# Reading an interface: a minibinder on an L,D-transpeptidase

The surface covered here is a patchwork: exposed tryptophans on one side, and on the other a polar stretch of loops with an arginine at its edge. The target is an L,D-transpeptidase from Bacillota, and the binder is an 86-residue helical minibinder. All structures and binding outcomes below are computed predictions; nothing has been measured in the laboratory.

Target sequence: MGHISIDIPSRTLVFVYAGRTYGPYPVGLGKPSTPTPAGHWKVIEKDPNPWWEVLGSRWMGLDVPWGRYGIHGTNAPWSVGRYISNGCIRMYNHDVETIYPLVVLETPVDIVGSYPVSRYARIAR

Starting binder sequence: DDLSENGEFSADSLQEAQQAIGDSANEAPLEDFLKQKGFPPKARKKMKKIYKIYMAVPPKNKDSPEAAKAQRKAQRILKKLRKMIQ

In silico complex, binder last:
């Protein structure tokens, strides 16, 4: 069983499986007003060919209790690497296709870090 | 990026709304997005109908007759939305 780590500040996903590191891959994340939920989640759904084309080539749903969040591909690749979604994690299709066969149900997904403060300098501690 | 200032229902904002359907975990963020993009009430109702169609199809049934019917329904509604822009 592998482990997925998503870092909100860098907008990257890393998958570690059988001692091998996949990534870091760039990801599209939610806008600050509709954030990707930080926390310790797990994969509870997989779809190798989602019927809705905007999800791209793969869907992996998470056990976030207040909504249907997931890691998925995209038909808008220019959105990868930006805070642009309504909360889901967008990957390039070739990246999600690389890890999808190795990710199993119950794979841990840790989404860590905080959204950066847009337009403001970081507040000293 | 903050897109709250572009309040025009257009081909570009319809493209963005389709992406928002796919990555909205529930209906509230979608409705807020549609209002900010200047979608008129009838267009927002149609987009929410598409969202509900998407959410009703389980992932495991993607190759089913139900999924194919849902895809056709969603495409028909999108066609109507495109005509509303023109």

On the target, W51 and W52 form the aromatic side, while S85, N86, G87 and R90 line the polar side. The binder's helix 1 reaches the polar side through D23. Helices 3 and 4 lie over the tryptophans, and the loop between them, residues 57 to 62, runs past target residues 45 to 50. The starting design is the first reference. Each step mutates the current reference, and a mutation is kept only if the prediction improves.

## Step 1: Q19W, D23S, K62N

What happens when three polar contacts change together? In the binder, Q19 lies against target V54 and A76 and hydrogen-bonds to N75. D23 forms a salt bridge with R90, its side chain hydrogen-bonds to the backbone of N86, and its own backbone pairs with G87. K62 rests on P48 and N49.

Predicted affinity is lower, and the reference stays. The model gives no reliable placement for the new side chains. One likely factor is that serine has no charge to pair with R90, but the three mutations cannot be separated.

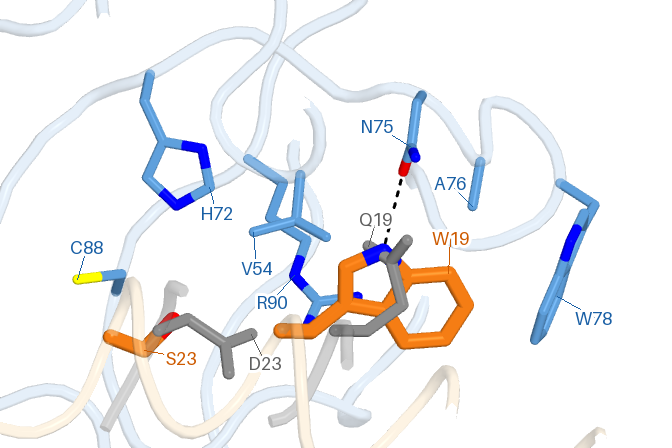
Close-up of Q19W and D23S near target V54, N75 and R90, with the old side chains gray, the new ones orange and the target's residues blue. These views use one predicted model apiece and draw its polar contacts as dashes; the discussion ignores those that don't recur across predictions.

## Step 2: D23I, A25T, I50V

Could a greasy side chain replace D23 beside R90? This step tries isoleucine there. It also changes A25, which touches G67, R68 and Y69 and pairs with R68 through the backbone, and trims I50, which sits on W52.

Computed binding goes down, so the reference is unchanged. The new contacts cannot be read with confidence. Isoleucine, like serine, cannot form the salt bridge, which may contribute.

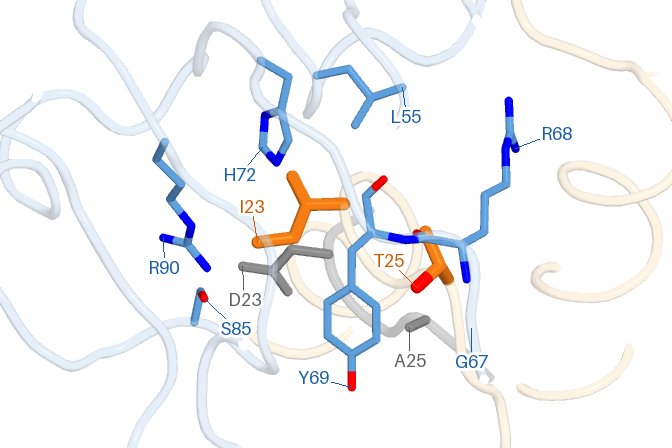
Close-up of D23I and A25T laid onto the earlier design's pose, with target R68, Y69, S85 and R90.

## Step 3: N61P

Does a stiffer residue suit the loop between helices 3 and 4? N61 has no steady contact with the target, so this single mutation mostly tests the loop itself.

There is a predicted gain, and N61P joins the reference. P61 only grazes D47 and N49, but its neighbours shift: the backbone of K60 now hydrogen-bonds to D47, K62 reaches P50, and A67 meets W51. Proline's rigidity probably helps hold the loop in a useful shape.

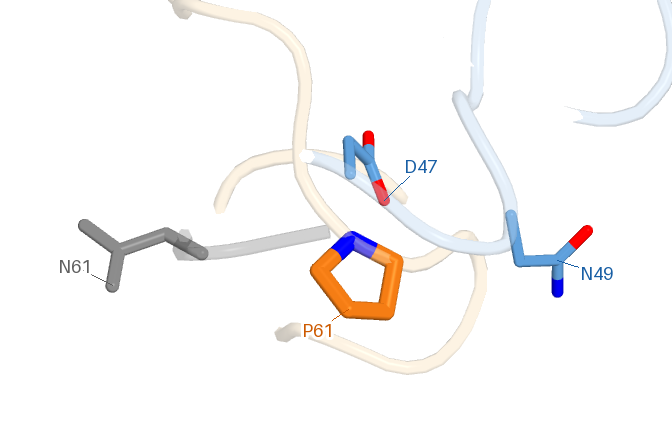
Close-up of N61P, the old binder laid onto the new pose, with target D47 and N49.

## Step 4: P29T, I53F, A74R

Is there room for more at the helix positions? P29, in helix 2, covers T34 and N86. I53 and A74 make only slight contact, with W51 and W52 respectively.

Predicted binding is reduced, and the reference stands. No dependable contacts are available for the variant. Arginine is far larger than alanine and may crowd the helix 4 surface, though any of the three could be responsible.

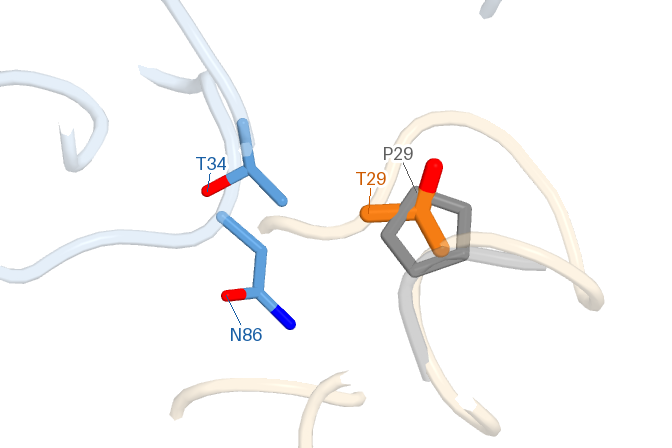
Close-up of P29T with target T34 and N86.

## Step 5: Q18N, V57A, P59K

What if both ends of the interface are adjusted at once? Q18 touches W52 and hydrogen-bonds to it through its backbone. V57 lies on W51. P59 nestles among E45, D47, W59 and R68.

The result is a predicted loss, and none of these mutations is kept. The variant's pose is too uncertain to interpret. Alanine offers W51 less surface than valine, a possible but untested cause.

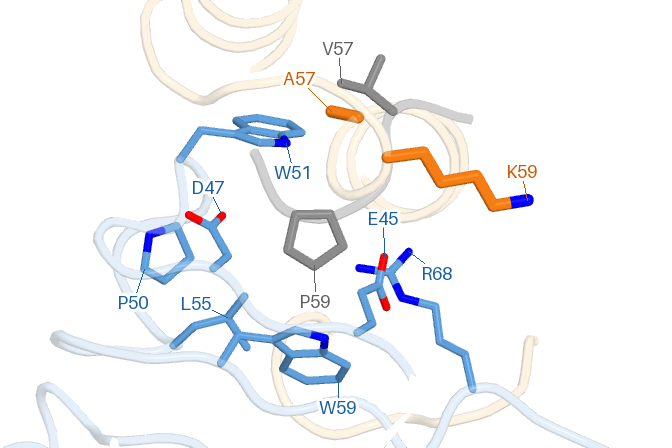
Close-up of V57A and P59K laid onto the earlier design's pose, with target E45, D47, W51, W59 and R68.

## Step 6: I53L

Can such a mild swap matter? I53 makes light contact with W51, and leucine has the same number of atoms and the same greasy character.

Predicted affinity is lower, so I53 remains. Here the mutation stands alone, so the loss belongs to it. The contacts do not explain why: the old one is slight and the new one is not resolved. The branching of the side chain may matter.

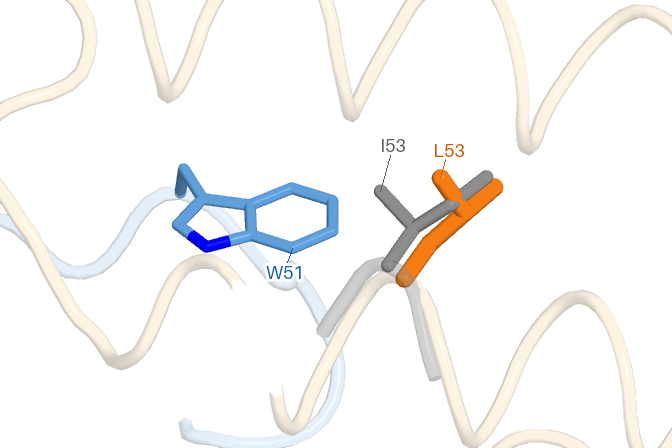
Close-up of I53L with target W51.

## Step 7: D23L, P61R, A70L

Would larger side chains add useful contact? Leucine replaces D23 and its polar network by N86, G87 and R90. Arginine replaces P61, near D47 and N49, and leucine replaces A70, a small residue resting on W51.

Computed binding falls sharply, and the reference holds. The model does not settle on a trustworthy arrangement. Leucine's lack of charge beside R90 is a plausible part of the loss, but only a part of a three-way change.

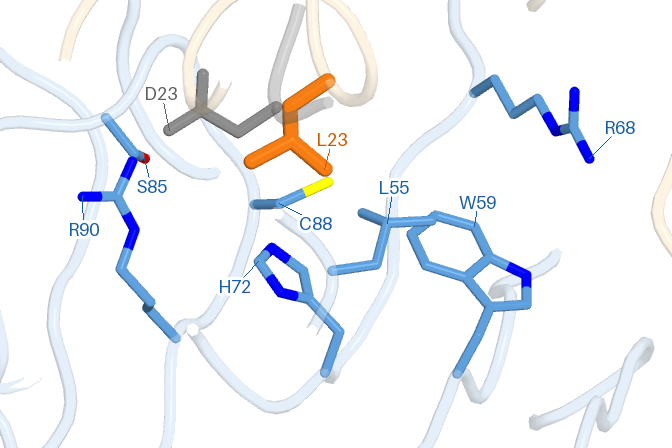
Close-up of D23L with target S85, C88 and R90.

## Step 8: I53N, P61V, A70L

What if D23 is left alone while A70L returns? It now comes with asparagine at I53, beside W51, and valine at P61, beside D47 and N49.

Again there is a large predicted loss, and the reference does not move. The new contacts are undetermined. A70L appears in both of these heavy losses, which hints that leucine is too bulky against W51, without proving it.

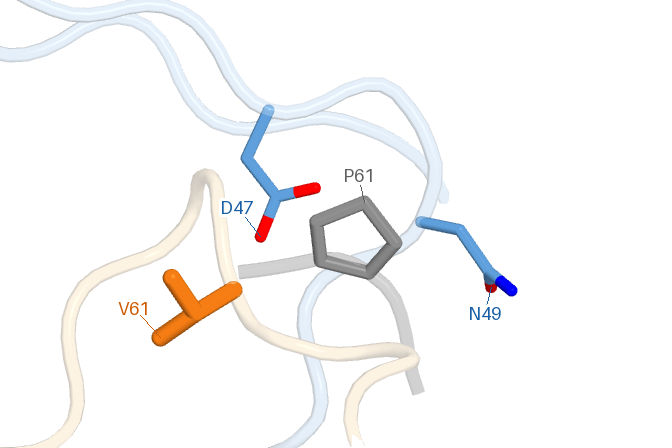
Close-up of P61V laid onto the earlier design's pose, with target D47 and N49.

## Step 9: Q18L, K62S, A74F

How much does K62 contribute? It lies along N49, P50 and W51 and pairs with N49 through the backbone. Serine replaces it, while Q18, on W52, becomes leucine and A74, lightly touching W52, becomes phenylalanine.

Predicted binding is reduced, and all three mutations are dropped. How the variant would sit is unclear. Serine lacks lysine's long, charged chain, so it probably covers less of this strip.

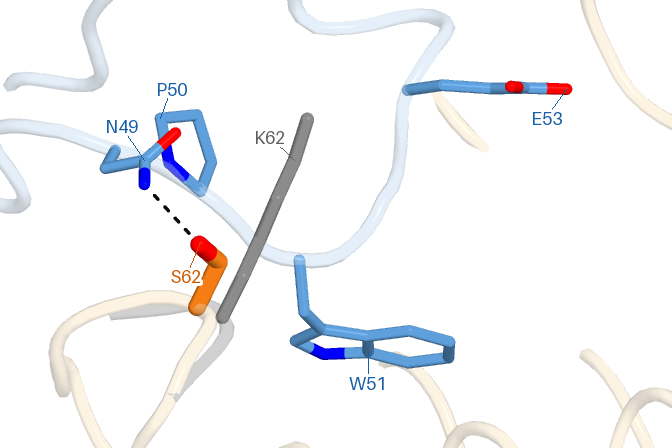
Close-up of K62S with target N49, P50 and W51.

## Step 10: G22V, D23Y, K62L

Is there space beside G22? This glycine sits close to W52, V54, L55, W59, H72 and C88, touching each only slightly. Valine goes there, tyrosine replaces D23 and its salt bridge, and leucine replaces K62 along N49, P50 and W51.

Predicted affinity is much lower, and the reference is retained. No clear contacts emerge. With so many target residues around G22, even valine may be too large, though the other two mutations could also be at fault.

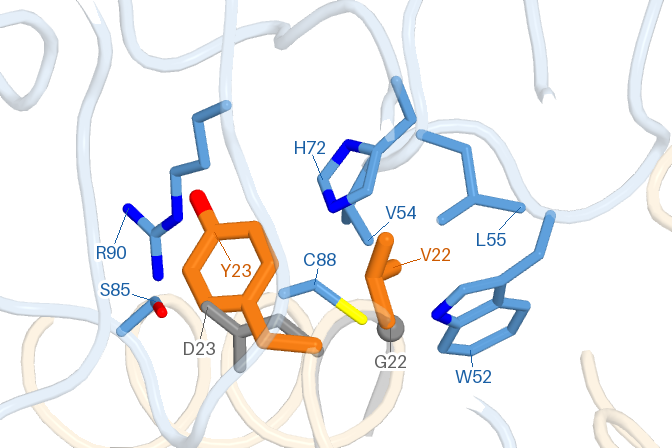
Close-up of G22V and D23Y laid onto the earlier design's pose, with target W52, V54, H72 and R90.

## Step 11: I21L, Y54L, A70F

Does Y54 need its ring? It covers W51, W52, L55 and R68, and hydrogen-bonds to R68. Leucine replaces it, while I21, on W52, becomes leucine and A70, on W51, becomes phenylalanine.

The prediction drops steeply, so the reference stays. The replacements have no firmly predicted positions. Leucine has neither the aromatic ring nor the hydroxyl of tyrosine, which likely matters among tryptophans and an arginine.

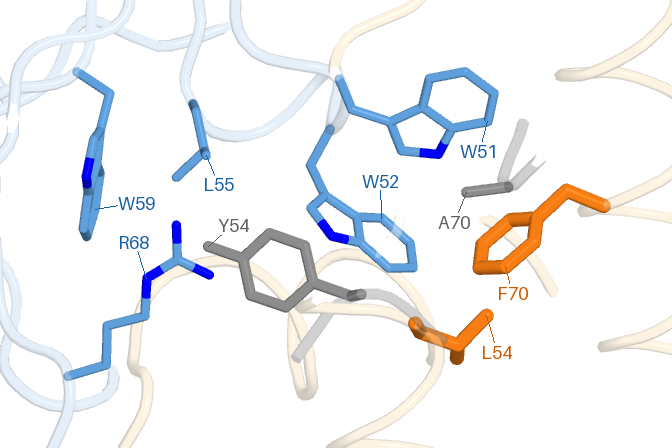
Close-up of Y54L and A70F with target W51, W52, L55 and R68.

## Step 12: Q19M, L30P, Q71L

Can polar residues at the edge become greasy? Q19 touches V54 and hydrogen-bonds to N75. Q71 lies on W51. L30, in helix 2, brushes N86 and becomes proline.

A large predicted loss follows, and nothing is adopted. The variant's contacts remain unresolved. Methionine cannot replace glutamine's hydrogen bond to N75, one reasonable contributor among three.

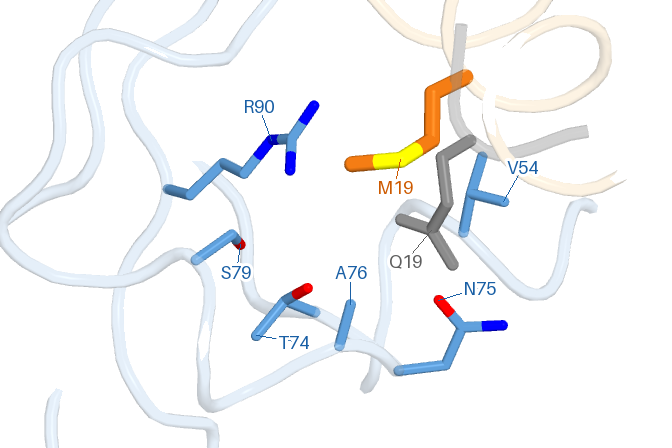
Close-up of Q19M with target V54, N75 and A76.

## Step 13: Q18K, A25P, P59G

What do a charge, a proline and a glycine do together? Q18 touches W52, A25 sits by G67, R68 and Y69, and P59 lies among E45, D47, W59 and R68.

Computed binding goes up, and all three mutations enter the reference. K18 keeps both contacts with W52. P25 keeps the backbone pairing with R68 and adds contact with N86. G59 gives up its side-chain packing, but its backbone hydrogen-bonds to E45. Proline's extra surface may help at position 25; the step does not show which mutation earns the gain.

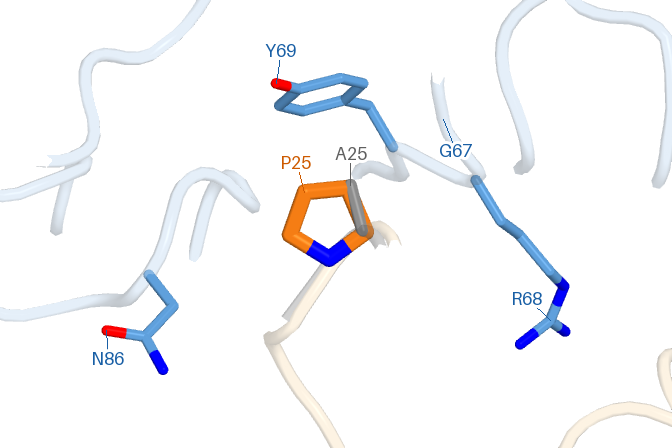
Close-up of A25P with target G67, R68, Y69 and N86.

## Step 14: P29V, V57T, G59R

Can the loop take a long side chain where glycine now sits? G59 holds E45 through its backbone. P29 rests on N86, and V57 lightly touches W51.

Predicted affinity is much higher, and this trio becomes part of the reference. V29 covers both T34 and N86, T57 reaches R68 as well as W51, and R59 spreads over W59 and R68. Nearby, M55 gains a backbone hydrogen bond to R68 and L78 meets W52. R59 probably gains from lying on an aromatic ring, despite the like charge of R68.

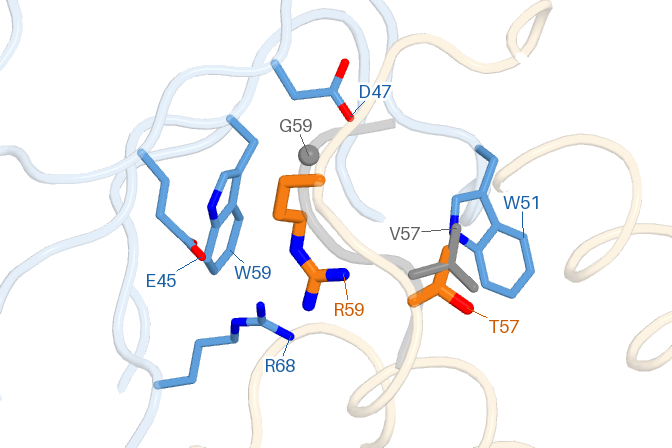
Close-up of V57T and G59R with target W51, W59 and R68.

## Step 15: D23Q, I50M, R59Q

Will glutamine do the work of D23? It is polar but uncharged. I50, on W52, becomes methionine, and R59, on W59 and R68, becomes glutamine.

Predicted binding is far weaker, and the reference is kept. This time the contacts are legible. Q23 still reaches the backbone of N86 through its side chain, but loses the salt bridge with R90 and the backbone pairing with G87. M50 stays on W52, and Q59 touches D47 and W59. The missing charge at position 23 is a likely cause, shared with the other changes.

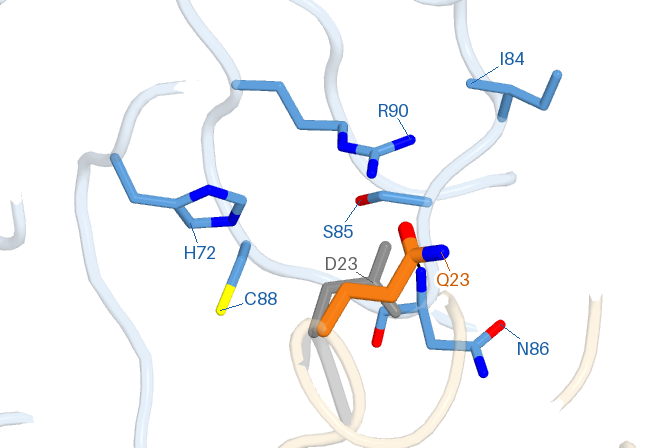
Close-up of D23Q with target S85, N86 and R90.

## Step 16: K60N

Does K60 matter if it barely meets the target? It brushes D47 and N49, and here it changes alone.

There is a predicted loss, so K60 stays. N60 touches D47, N49 and W51, yet P61 lets go of P48 and K62 of P50. Losing a positive charge near acidic D47 may also count against it.

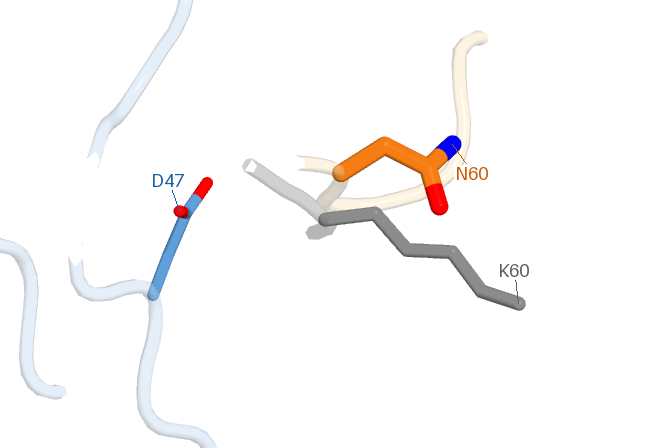
Close-up of K60N with target D47.

## The best design

The best design is the one reached at step 14. It differs from the start by Q18K, A25P, P29V, V57T, P59R and N61P, and its predicted gain over the start is large.

Final binder sequence: DDLSENGEFSADSLQEAKQAIGDSPNEAVLEDFLKQKGFPPKARKKMKKIYKIYMATPRKPKDSPEAAKAQRKAQRILKKLRKMIQ

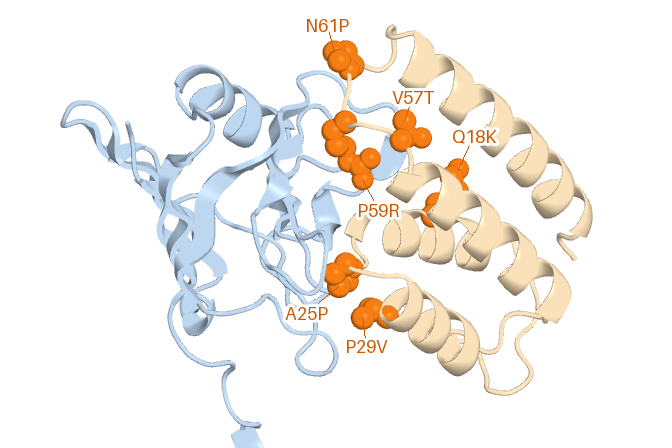
The whole final complex, target pale blue and binder pale orange, with the side chains that differ from the start as orange spheres.

## What this target wants from a binder

The predictions favor an acidic residue at position 23, facing R90 and N86. Serine, isoleucine, leucine, tyrosine and glutamine all accompany losses there, though always alongside other mutations.

Over W51 and W52, they favor a snug greasy and aromatic surface: I21, I50, I53 and Y54, with small alanines at 70 and 74. Only I53L is tested alone. Larger residues at 70 and 74 appear only in losing steps, so bulk there is best avoided.

At the edge of helix 1, Q19 suits N75, and lysine is accepted at 18, where the final model pairs it with E53. Proline at 25 and valine at 29 belong to winning groups, while threonine at either position belongs to a losing one.

In the loop, proline at 61 is favored on its own evidence, as is keeping K60. K62 is best left as lysine, since asparagine, serine and leucine all come with losses. Arginine at 59 looks promising over W59, but its share of the gain is unproven.